# A minibinder against a DUF3887 domain-containing protein

The starting design is an 86-residue minibinder that sits against a DUF3887 domain-containing protein from Cyanophyceae. Its second strand pairs with a target strand, its first strand reaches across to the target's sheet, and its first helix leans on a target helix. The structures and binding effects described here are all computed, and none has been measured.

Target sequence: MKSTPSNQPEQSVQKTFTNLINALEQNNYTNFISQGNPAFKEGLTKQIFTHVSEQLAPRLKKGYSSVFLTKLNQQGYQVYLWKLSFKDGSDDIVARLSLKDAKVAGFWLN

Starting binder sequence: MSESEFQELDWKVKYKTKKGKEVEEKGGFIIPYISEEEAKRMARRIARSYLRELKKFTDEDIEVTVEYEINGKKRVVKLKTEDLNQ

Predicted complex (target, then binder):
Amino acid sequence: MKSTPSNQPEQSVQKTFTNLINALEQNNYTNFISQGNPAFKEGLTKQIFTHVSEQLAPRLKKGYSSVFLTKLNQQGYQVYLWKLSFKDGSDDIVARLSLKDAKVAGFWLN
Amino acid sequence: MSESEFQELDWKVKYKTKKGKEVEEKGGFIIPYISEEEAKRMARRIARSYLRELKKFTDEDIEVTVEYEINGKKRVVKLKTEDLNQ
């Protein structure tokens, strides 16, 4: 191998990921669902979003970094994974973003 | 994140096209711990969103099935066009 594939997502995907994380940090429901498909927008209520945001935002505000891990193609979905590391010393987590037709189908943190 | 703070909701949405082909779409998101009744209401909202989108392209009666897993239990919700009147 004379070169390796780039291990970075498309710029638009990275921006989508950053927007989702920033929306959680800032408790911004409207921005969080803005790029979602109908199920993503309707399934996640403001009350549920706010609860998640209130649990996670303190860790994000103390500082975090993200490292892109990989892209998977699954049944027409593009699935992207990042590692999140937190300056407060808590465990790393994996962010998983599922896209189809340029819309967010799912977003998980674990 | 500790397992007591959040859990994941995963779903599969199933419906048939007007040509009769079965379509399956997957999604999900992180959620706080919620009751089974709350999860059922969430699954119904998802089914309704697909029904509304599909009705933009056909006047035919449609059935949407949402399979979901919450608290280690697999559940199913089915909604039809007539259920949009609720």
């Amino acid at each position: 191998m004379k070169s390796t594939p780039s291990n970075q997502p498309e710029q638009s995907v990275q921006k989508t990921f950053t927007n989702l994380i920033n929306a959680l940090e800032q408790n911004n429901y409207t921005n969080f669902i803005s790029q979602g498909n109908p199920a993503f927008k309707e399934g996640l209520t403001k009350q549920i979003f706010t609860h998640v945001s209130e649990q996670l935002a303190p860790r994000l505000k103390k500082g975090y970094s993200s490292v892109f891990l990989t892209k998977l193609n699954q049944q027409g979905y593009q699935v992207y994974l990042w590692k999140l590391s937190f300056k407060d010393g808590s465990d790393d987590i994996v962010a998983r973003l599922s896209l189809k037709d340029a819309k967010v189908a799912g977003f998980w943190l674990n | 994140m500790s397992e007591s703070e959040f859990q994941e909701l995963d779903w599969k949405v199933k419906y048939k096209t007007k040509k009769g082909k079965e379509v399956e779409e997957k999604g999900g998101f992180i959620i706080p711990y919620i009751s089974e009744e709350e999860a059922k209401r969430m699954a119904r909202r998802i089914a309704r969103s697909y029904l509304r989108e599909l009705k933009k392209f056909t006047d035919e009666d449609i059935e949407v099935t949402v399979e979901y897993e919450i608290n280690g239990k697999k559940r199913v919700v089915k909604l039809k066009t007539e259920d949009l009147n609720q």

Each mutant is made from the working design, meaning the best so far, and compared with it. All replacements are in the binder.

## The second strand and its surroundings

Binder Lys26, on the second strand, makes a backbone hydrogen bond to target Tyr77. How does Lys26Arg stack up against the starting design?

Prediction: Ahead of it, so Arg26 is carried forward. Arginine keeps the backbone bond, lies against target Tyr77 and hydrogen-bonds to target Gln75. Its flat, donor-rich tip probably suits this pairing of an aromatic ring and an amide.

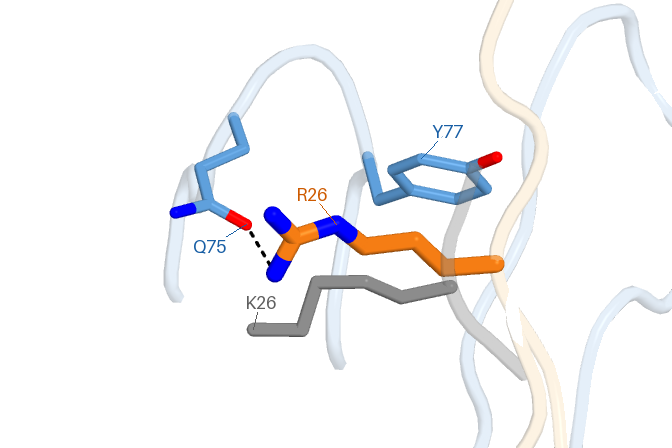
Lys26Arg beside target Gln75 and Tyr77, with the old side chain gray, the new one orange and target residues blue. Here and below, any dashes link polar atoms that lie close in one sampled model; a bond that most other predictions lack is treated as absent in the text.

Binder Ile30 touches target Leu109, while Ile46, on the helix, meets target Ala39 and Gly43. Is binding preserved, improved or reduced following Ile30Val+Ile46Leu?

Prediction: Greatly reduced. Both positions keep these partners, with Val30 adding target Trp108 and Leu46 adding target Glu42, but binder Phe29 loses target Phe107. The altered shapes may disturb neighbouring packing, though neither replacement can be singled out.

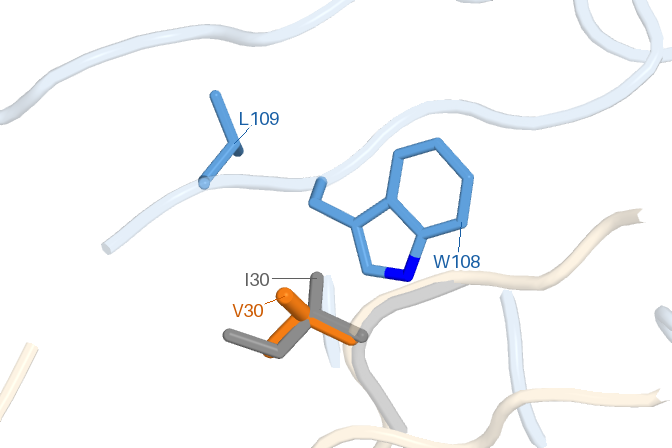
Ile30Val beside target Trp108 and Leu109.

Binder Phe6, in a loop, rests on target Val52 and Gln55. Is Phe6Leu an upgrade?

Prediction: Yes, an upgrade, and Leu6 joins the working design. In this model leucine touches only target Gln55, and binder Pro32 loses target Ile48. These contacts do not explain the gain.

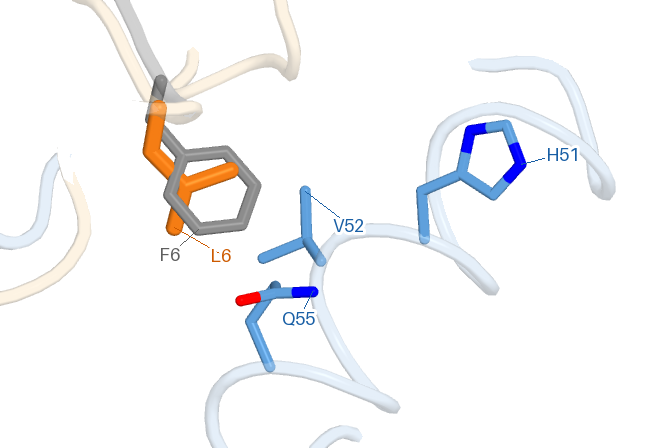
Phe6Leu near target His51, Val52 and Gln55.

Binder Gly28 pairs backbone to backbone with target Ala105 and Phe107, and Ile46 covers target Ala39 and Gly43. Is Gly28Met+Ile46Thr an improvement or a regression?

Prediction: A large regression. The binder can no longer be placed reliably, so its new contacts are unknown. Methionine may crowd a strand pairing that glycine accommodates, or the smaller, polar threonine may weaken the helix's packing.

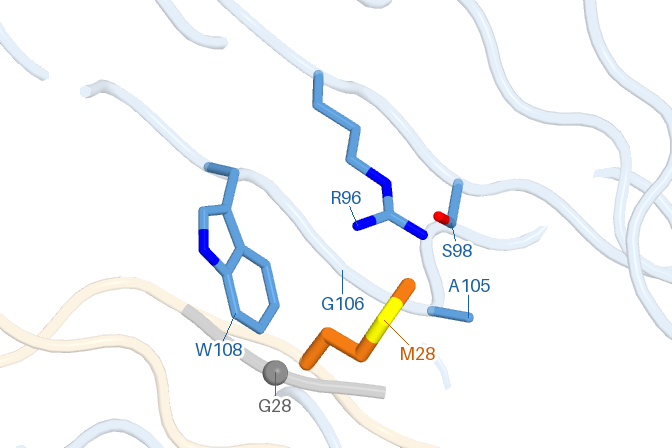
Gly28Met with target Ala105, Gly106 and Trp108.

Binder Glu3, in the opening loop, only grazes target Gln55. How does Glu3Leu bind compared with the working design?

Prediction: About as well, and Glu3 stays. Leucine reaches target Ile93, Leu109 and Asn110 without a clear benefit. Perhaps pinning down a loose chain end costs as much as the added packing returns.

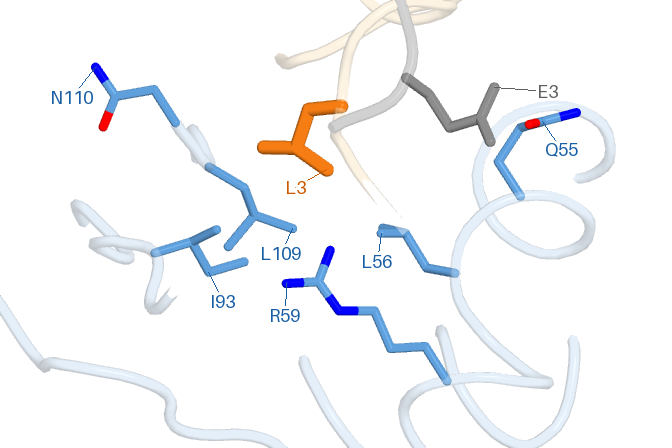
Glu3Leu among target Gln55, Ile93, Leu109 and Asn110.

Binder Ile31 ends the second strand against target Ile48. What consequence does Ile31Val have for binding?

Prediction: Essentially none, and Ile31 is retained. Valine still reaches target Ile48, suggesting that isoleucine's extra carbon contributes little here.

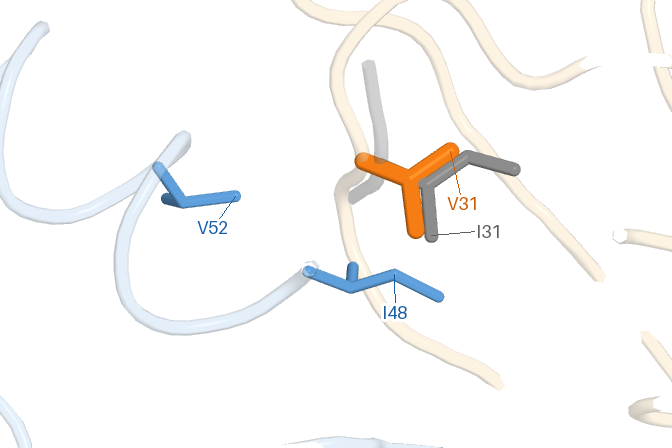
Ile31Val beside target Ile48 and Val52.

## The first strand and the helix

Binder Asp10, on the first strand, hydrogen-bonds to target Trp108, and Ile46 sits on target Ala39 and Gly43. How does Asp10Arg+Ile46Met stack up against the working design?

Prediction: Ahead of it, and both replacements are carried forward. Arg10 lies against target Trp108, despite the nearby positive charge of target Arg96. Met46 keeps both helix partners and adds target Glu42. Arginine's broad contact with the ring or methionine's flexibility could be responsible, but their effects are not separated.

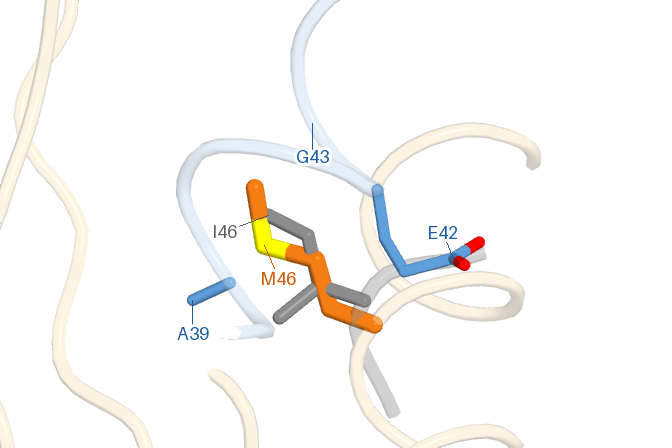
Ile46Met against target Ala39, Glu42 and Gly43.

Binder Glu8 forms a salt bridge with target Arg96, touches target Trp108 and hydrogen-bonds to target Asn110. Is binding preserved, improved or reduced following Glu8Pro?

Prediction: Reduced. Proline loses both polar interactions and only brushes the tryptophan. Those losses probably account for the decline, although proline, which lacks a backbone NH, may also distort the strand.

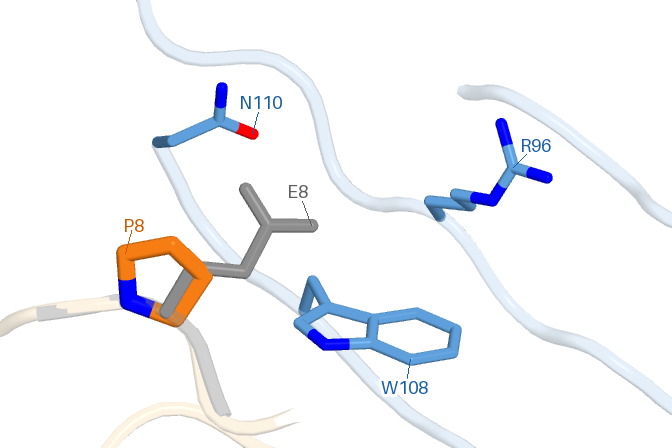
Glu8Pro with target Arg96, Trp108 and Asn110.

Binder Ile30 now contacts target Val52, Trp108 and Leu109, whereas Glu53, on the helix, has no lasting target partner. Is Ile30Val+Glu53Ser an upgrade?

Prediction: No, a large downgrade. Val30 keeps only target Trp108, Ser53 finds no partner, and binder Glu8 loses its salt bridge. Both mutants containing Val30 fare badly, hinting that valine is too short, but neither tests it alone. Serine could also destabilize the helix.

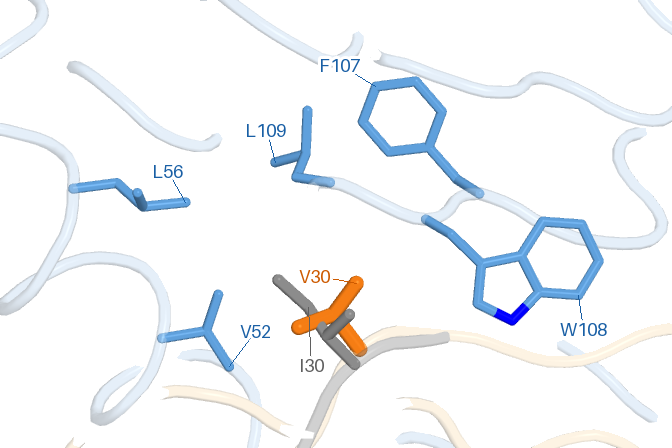
Ile30Val among target Val52, Trp108 and Leu109.

Binder Ser49, on the helix, touches target Glu42. Is Ser49Asn an improvement or a regression?

Prediction: A regression. Asparagine touches the same glutamate, so the contacts offer no explanation.

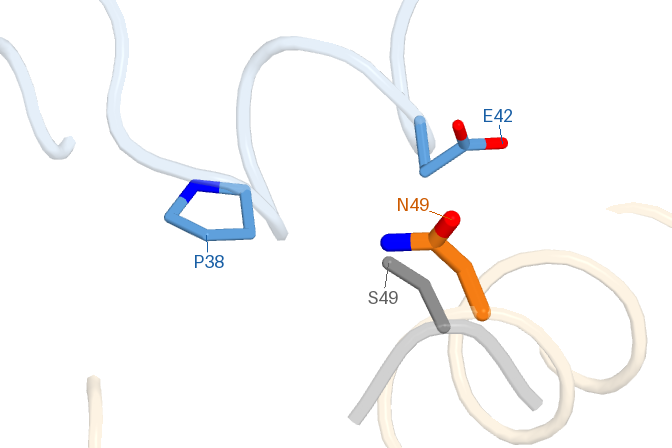
Ser49Asn near target Pro38 and Glu42.

## The two strands and the adjoining loops

Binder Phe29, on the second strand, nestles among target Phe32, Leu44, Val52 and Phe107, while Ser49 meets target Glu42. How does Phe29Val+Ser49Asn bind compared with the working design?

Prediction: Much more weakly. Val29 touches target Phe32, Phe40 and Leu44 but misses Val52 and Phe107, while Asn49 gains a hydrogen bond to target Glu42. The drop exceeds that of Ser49Asn alone, suggesting an added cost from removing the ring.

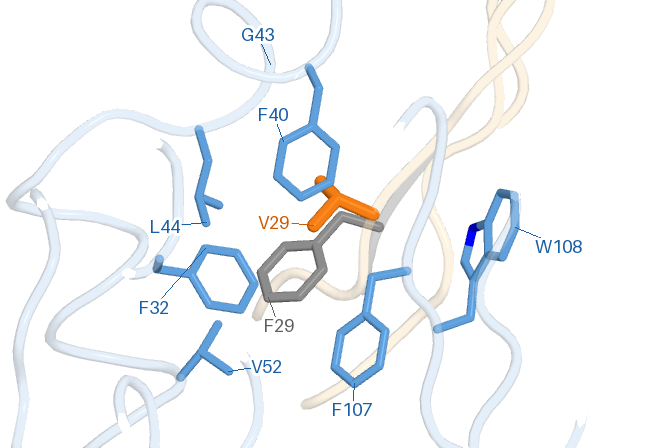
Phe29Val among target Phe32, Phe40, Leu44, Val52 and Phe107.

Binder Phe29 has those same four hydrophobic partners in the working design. What consequence does Phe29Ile have for binding?

Prediction: Binding becomes much weaker. Like valine, isoleucine contacts target Phe32, Phe40 and Leu44 and loses Val52 and Phe107. This single replacement suggests that hydrophobicity is not enough, and that the pocket needs the reach and flat shape of a ring.

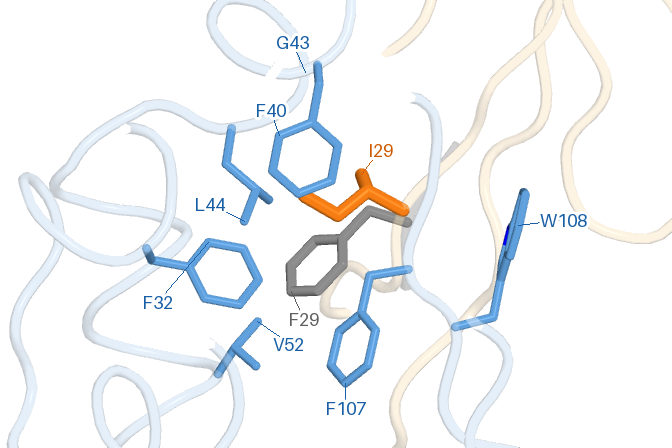
Phe29Ile among target Phe32, Phe40, Leu44, Val52 and Phe107.

Binder Glu8 engages target Arg96, Trp108 and Asn110, and Phe29 occupies the hydrophobic pocket. How does Glu8Pro+Phe29Val stack up against the working design?

Prediction: Far behind it. Pro8 gives up the polar bonds, and Val29 again falls short of target Val52 and Phe107. Gains elsewhere, including a backbone bond from binder Ile30 to target Phe107, apparently cannot compensate.

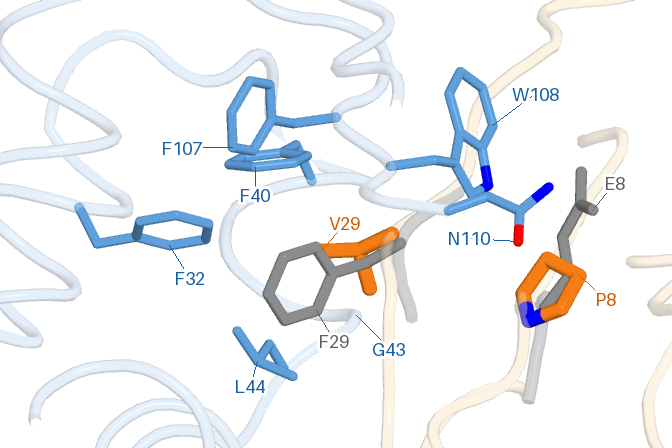
Glu8Pro+Phe29Val with target Phe32, Leu44, Phe107, Trp108 and Asn110.

Binder Glu8 bonds to target Arg96 and Asn110, while Ile30 lies against target Val52, Trp108 and Leu109. Is binding preserved, improved or reduced following Glu8Asn+Ile30Phe?

Prediction: Sharply reduced. Phe30 keeps those partners and adds target Leu24, Leu56 and Phe107, but the shorter, neutral Asn8 touches only target Trp108. The lost polar bonds may outweigh the extra packing, or the new ring may crowd the site. A longer set of contacts need not mean a better fit.

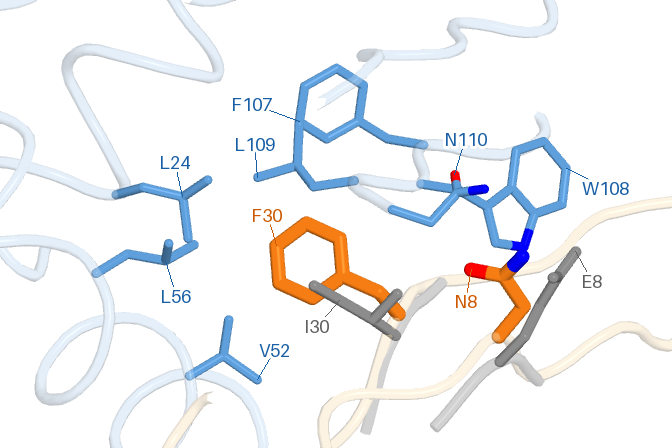
Glu8Asn+Ile30Phe with target Leu24, Leu56, Phe107, Trp108 and Asn110.

Binder Ile31 contacts target Ile48, and Pro32, just beyond the strand, rests on target His51. Is Ile31Leu+Pro32Ser an upgrade?

Prediction: No, a steep downgrade. Leu31 keeps its partner, but Ser32 only skims target His51 and Gln55, and binder Leu6 and Ile30 both lose target Val52. Proline's rigidity may organize this corner, although the change in branching at position 31 could also matter.

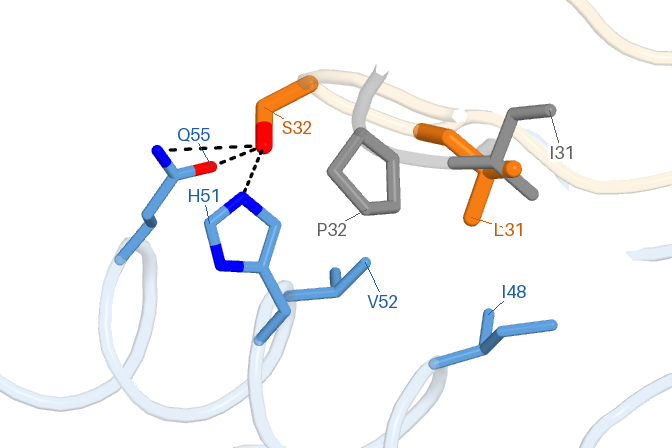
Ile31Leu+Pro32Ser beside target Ile48, His51, Val52 and Gln55.

Binder Ser4 lightly brushes target Gln55, and Glu8 engages target Arg96, Trp108 and Asn110. Is Ser4Gln+Glu8Ala an improvement or a regression?

Prediction: A large regression. Gln4 makes no consistent contact, Ala8 scarcely reaches target Trp108, and binder Ile30 loses target Val52 and Trp108. Losing glutamate's polar bonds is a plausible cause that fits the other position 8 mutants, though Gln4 may contribute.

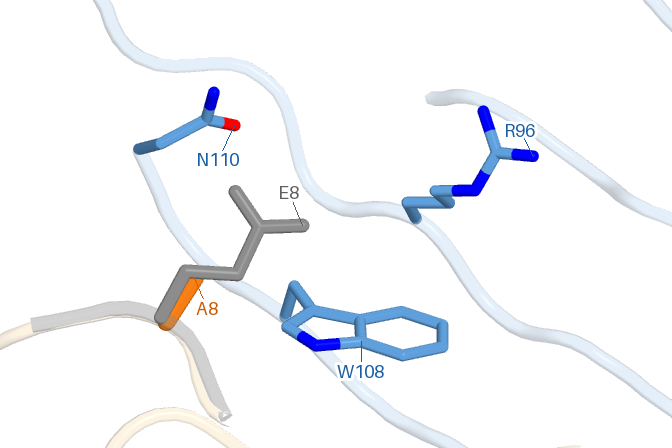
Glu8Ala with target Arg96, Trp108 and Asn110.

Binder Arg10 lies on target Trp108 near target Arg96, and Phe29 fills the hydrophobic pocket. How does Arg10Trp+Phe29Arg bind compared with the working design?

Prediction: Far more weakly. Trp10 keeps the ring contact and removes the pairing of like charges, but binder Glu8 loses its salt bridge. Arg29 hydrogen-bonds to the backbone of target Phe40 and Gly43 while losing target Phe32, Val52 and Phe107. Placing a charge in this pocket is probably costly, though that effect is not isolated.

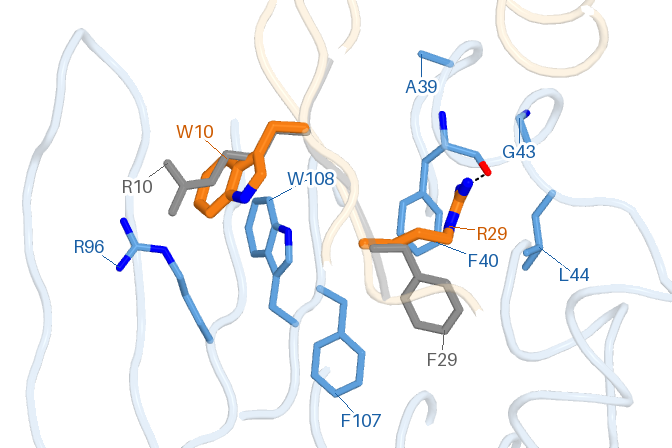
Arg10Trp+Phe29Arg with target Phe40, Gly43, Leu44, Arg96 and Trp108.

Binder Leu9 makes a backbone hydrogen bond to target Trp108, and Phe29 contacts target Phe32, Leu44, Val52 and Phe107. What consequence does Leu9Ile+Phe29Ile have for binding?

Prediction: Binding becomes much weaker. Ile9 preserves the backbone bond, while Ile29 again misses target Val52 and Phe107. Phe29Ile alone produces a large drop, so it is probably enough to explain this one.

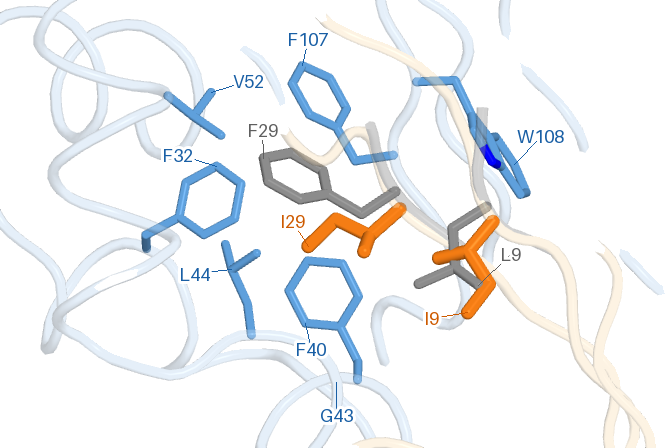
Leu9Ile+Phe29Ile with target Phe32, Leu44, Val52, Phe107 and Trp108.

## The whole interface

The best design is Phe6Leu+Asp10Arg+Lys26Arg+Ile46Met. It is predicted to bind far better than the starting design, and its interface is modelled with confidence.

Final binder sequence: MSESELQELRWKVKYKTKKGKEVEERGGFIIPYISEEEAKRMARRMARSYLRELKKFTDEDIEVTVEYEINGKKRVVKLKTEDLNQ

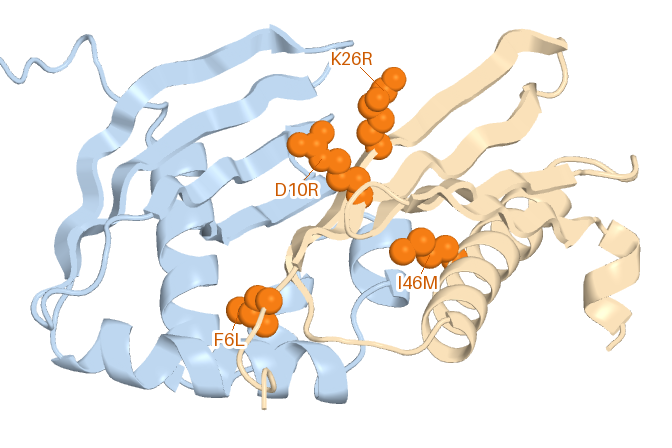
The final complex, with the target pale blue, the binder pale orange and side chains that differ from the start shown as orange spheres.

The predictions favor a binder strand that pairs with target Ala105 and Phe107 through Gly28 and sets the aromatic Phe29 among target Phe32, Leu44, Val52 and Phe107. Binder Ile30 and Pro32 extend that packing, although the case for them, as for Gly28, rests on double mutants. Position 31 accepts isoleucine or valine.

Around this core, they favor an acidic binder Glu8 that reaches target Arg96 and Asn110, arginine at position 26 against target Gln75 and Tyr77, and leucine at position 6. Binder Arg10 and Met46 are favored as a pair, and serine is preferred to asparagine at position 49.

They argue against smaller branched or charged side chains at binder position 29, against removing the acid at position 8 and, more tentatively, against adding bulk at position 28, resizing position 30 or replacing the proline at position 32.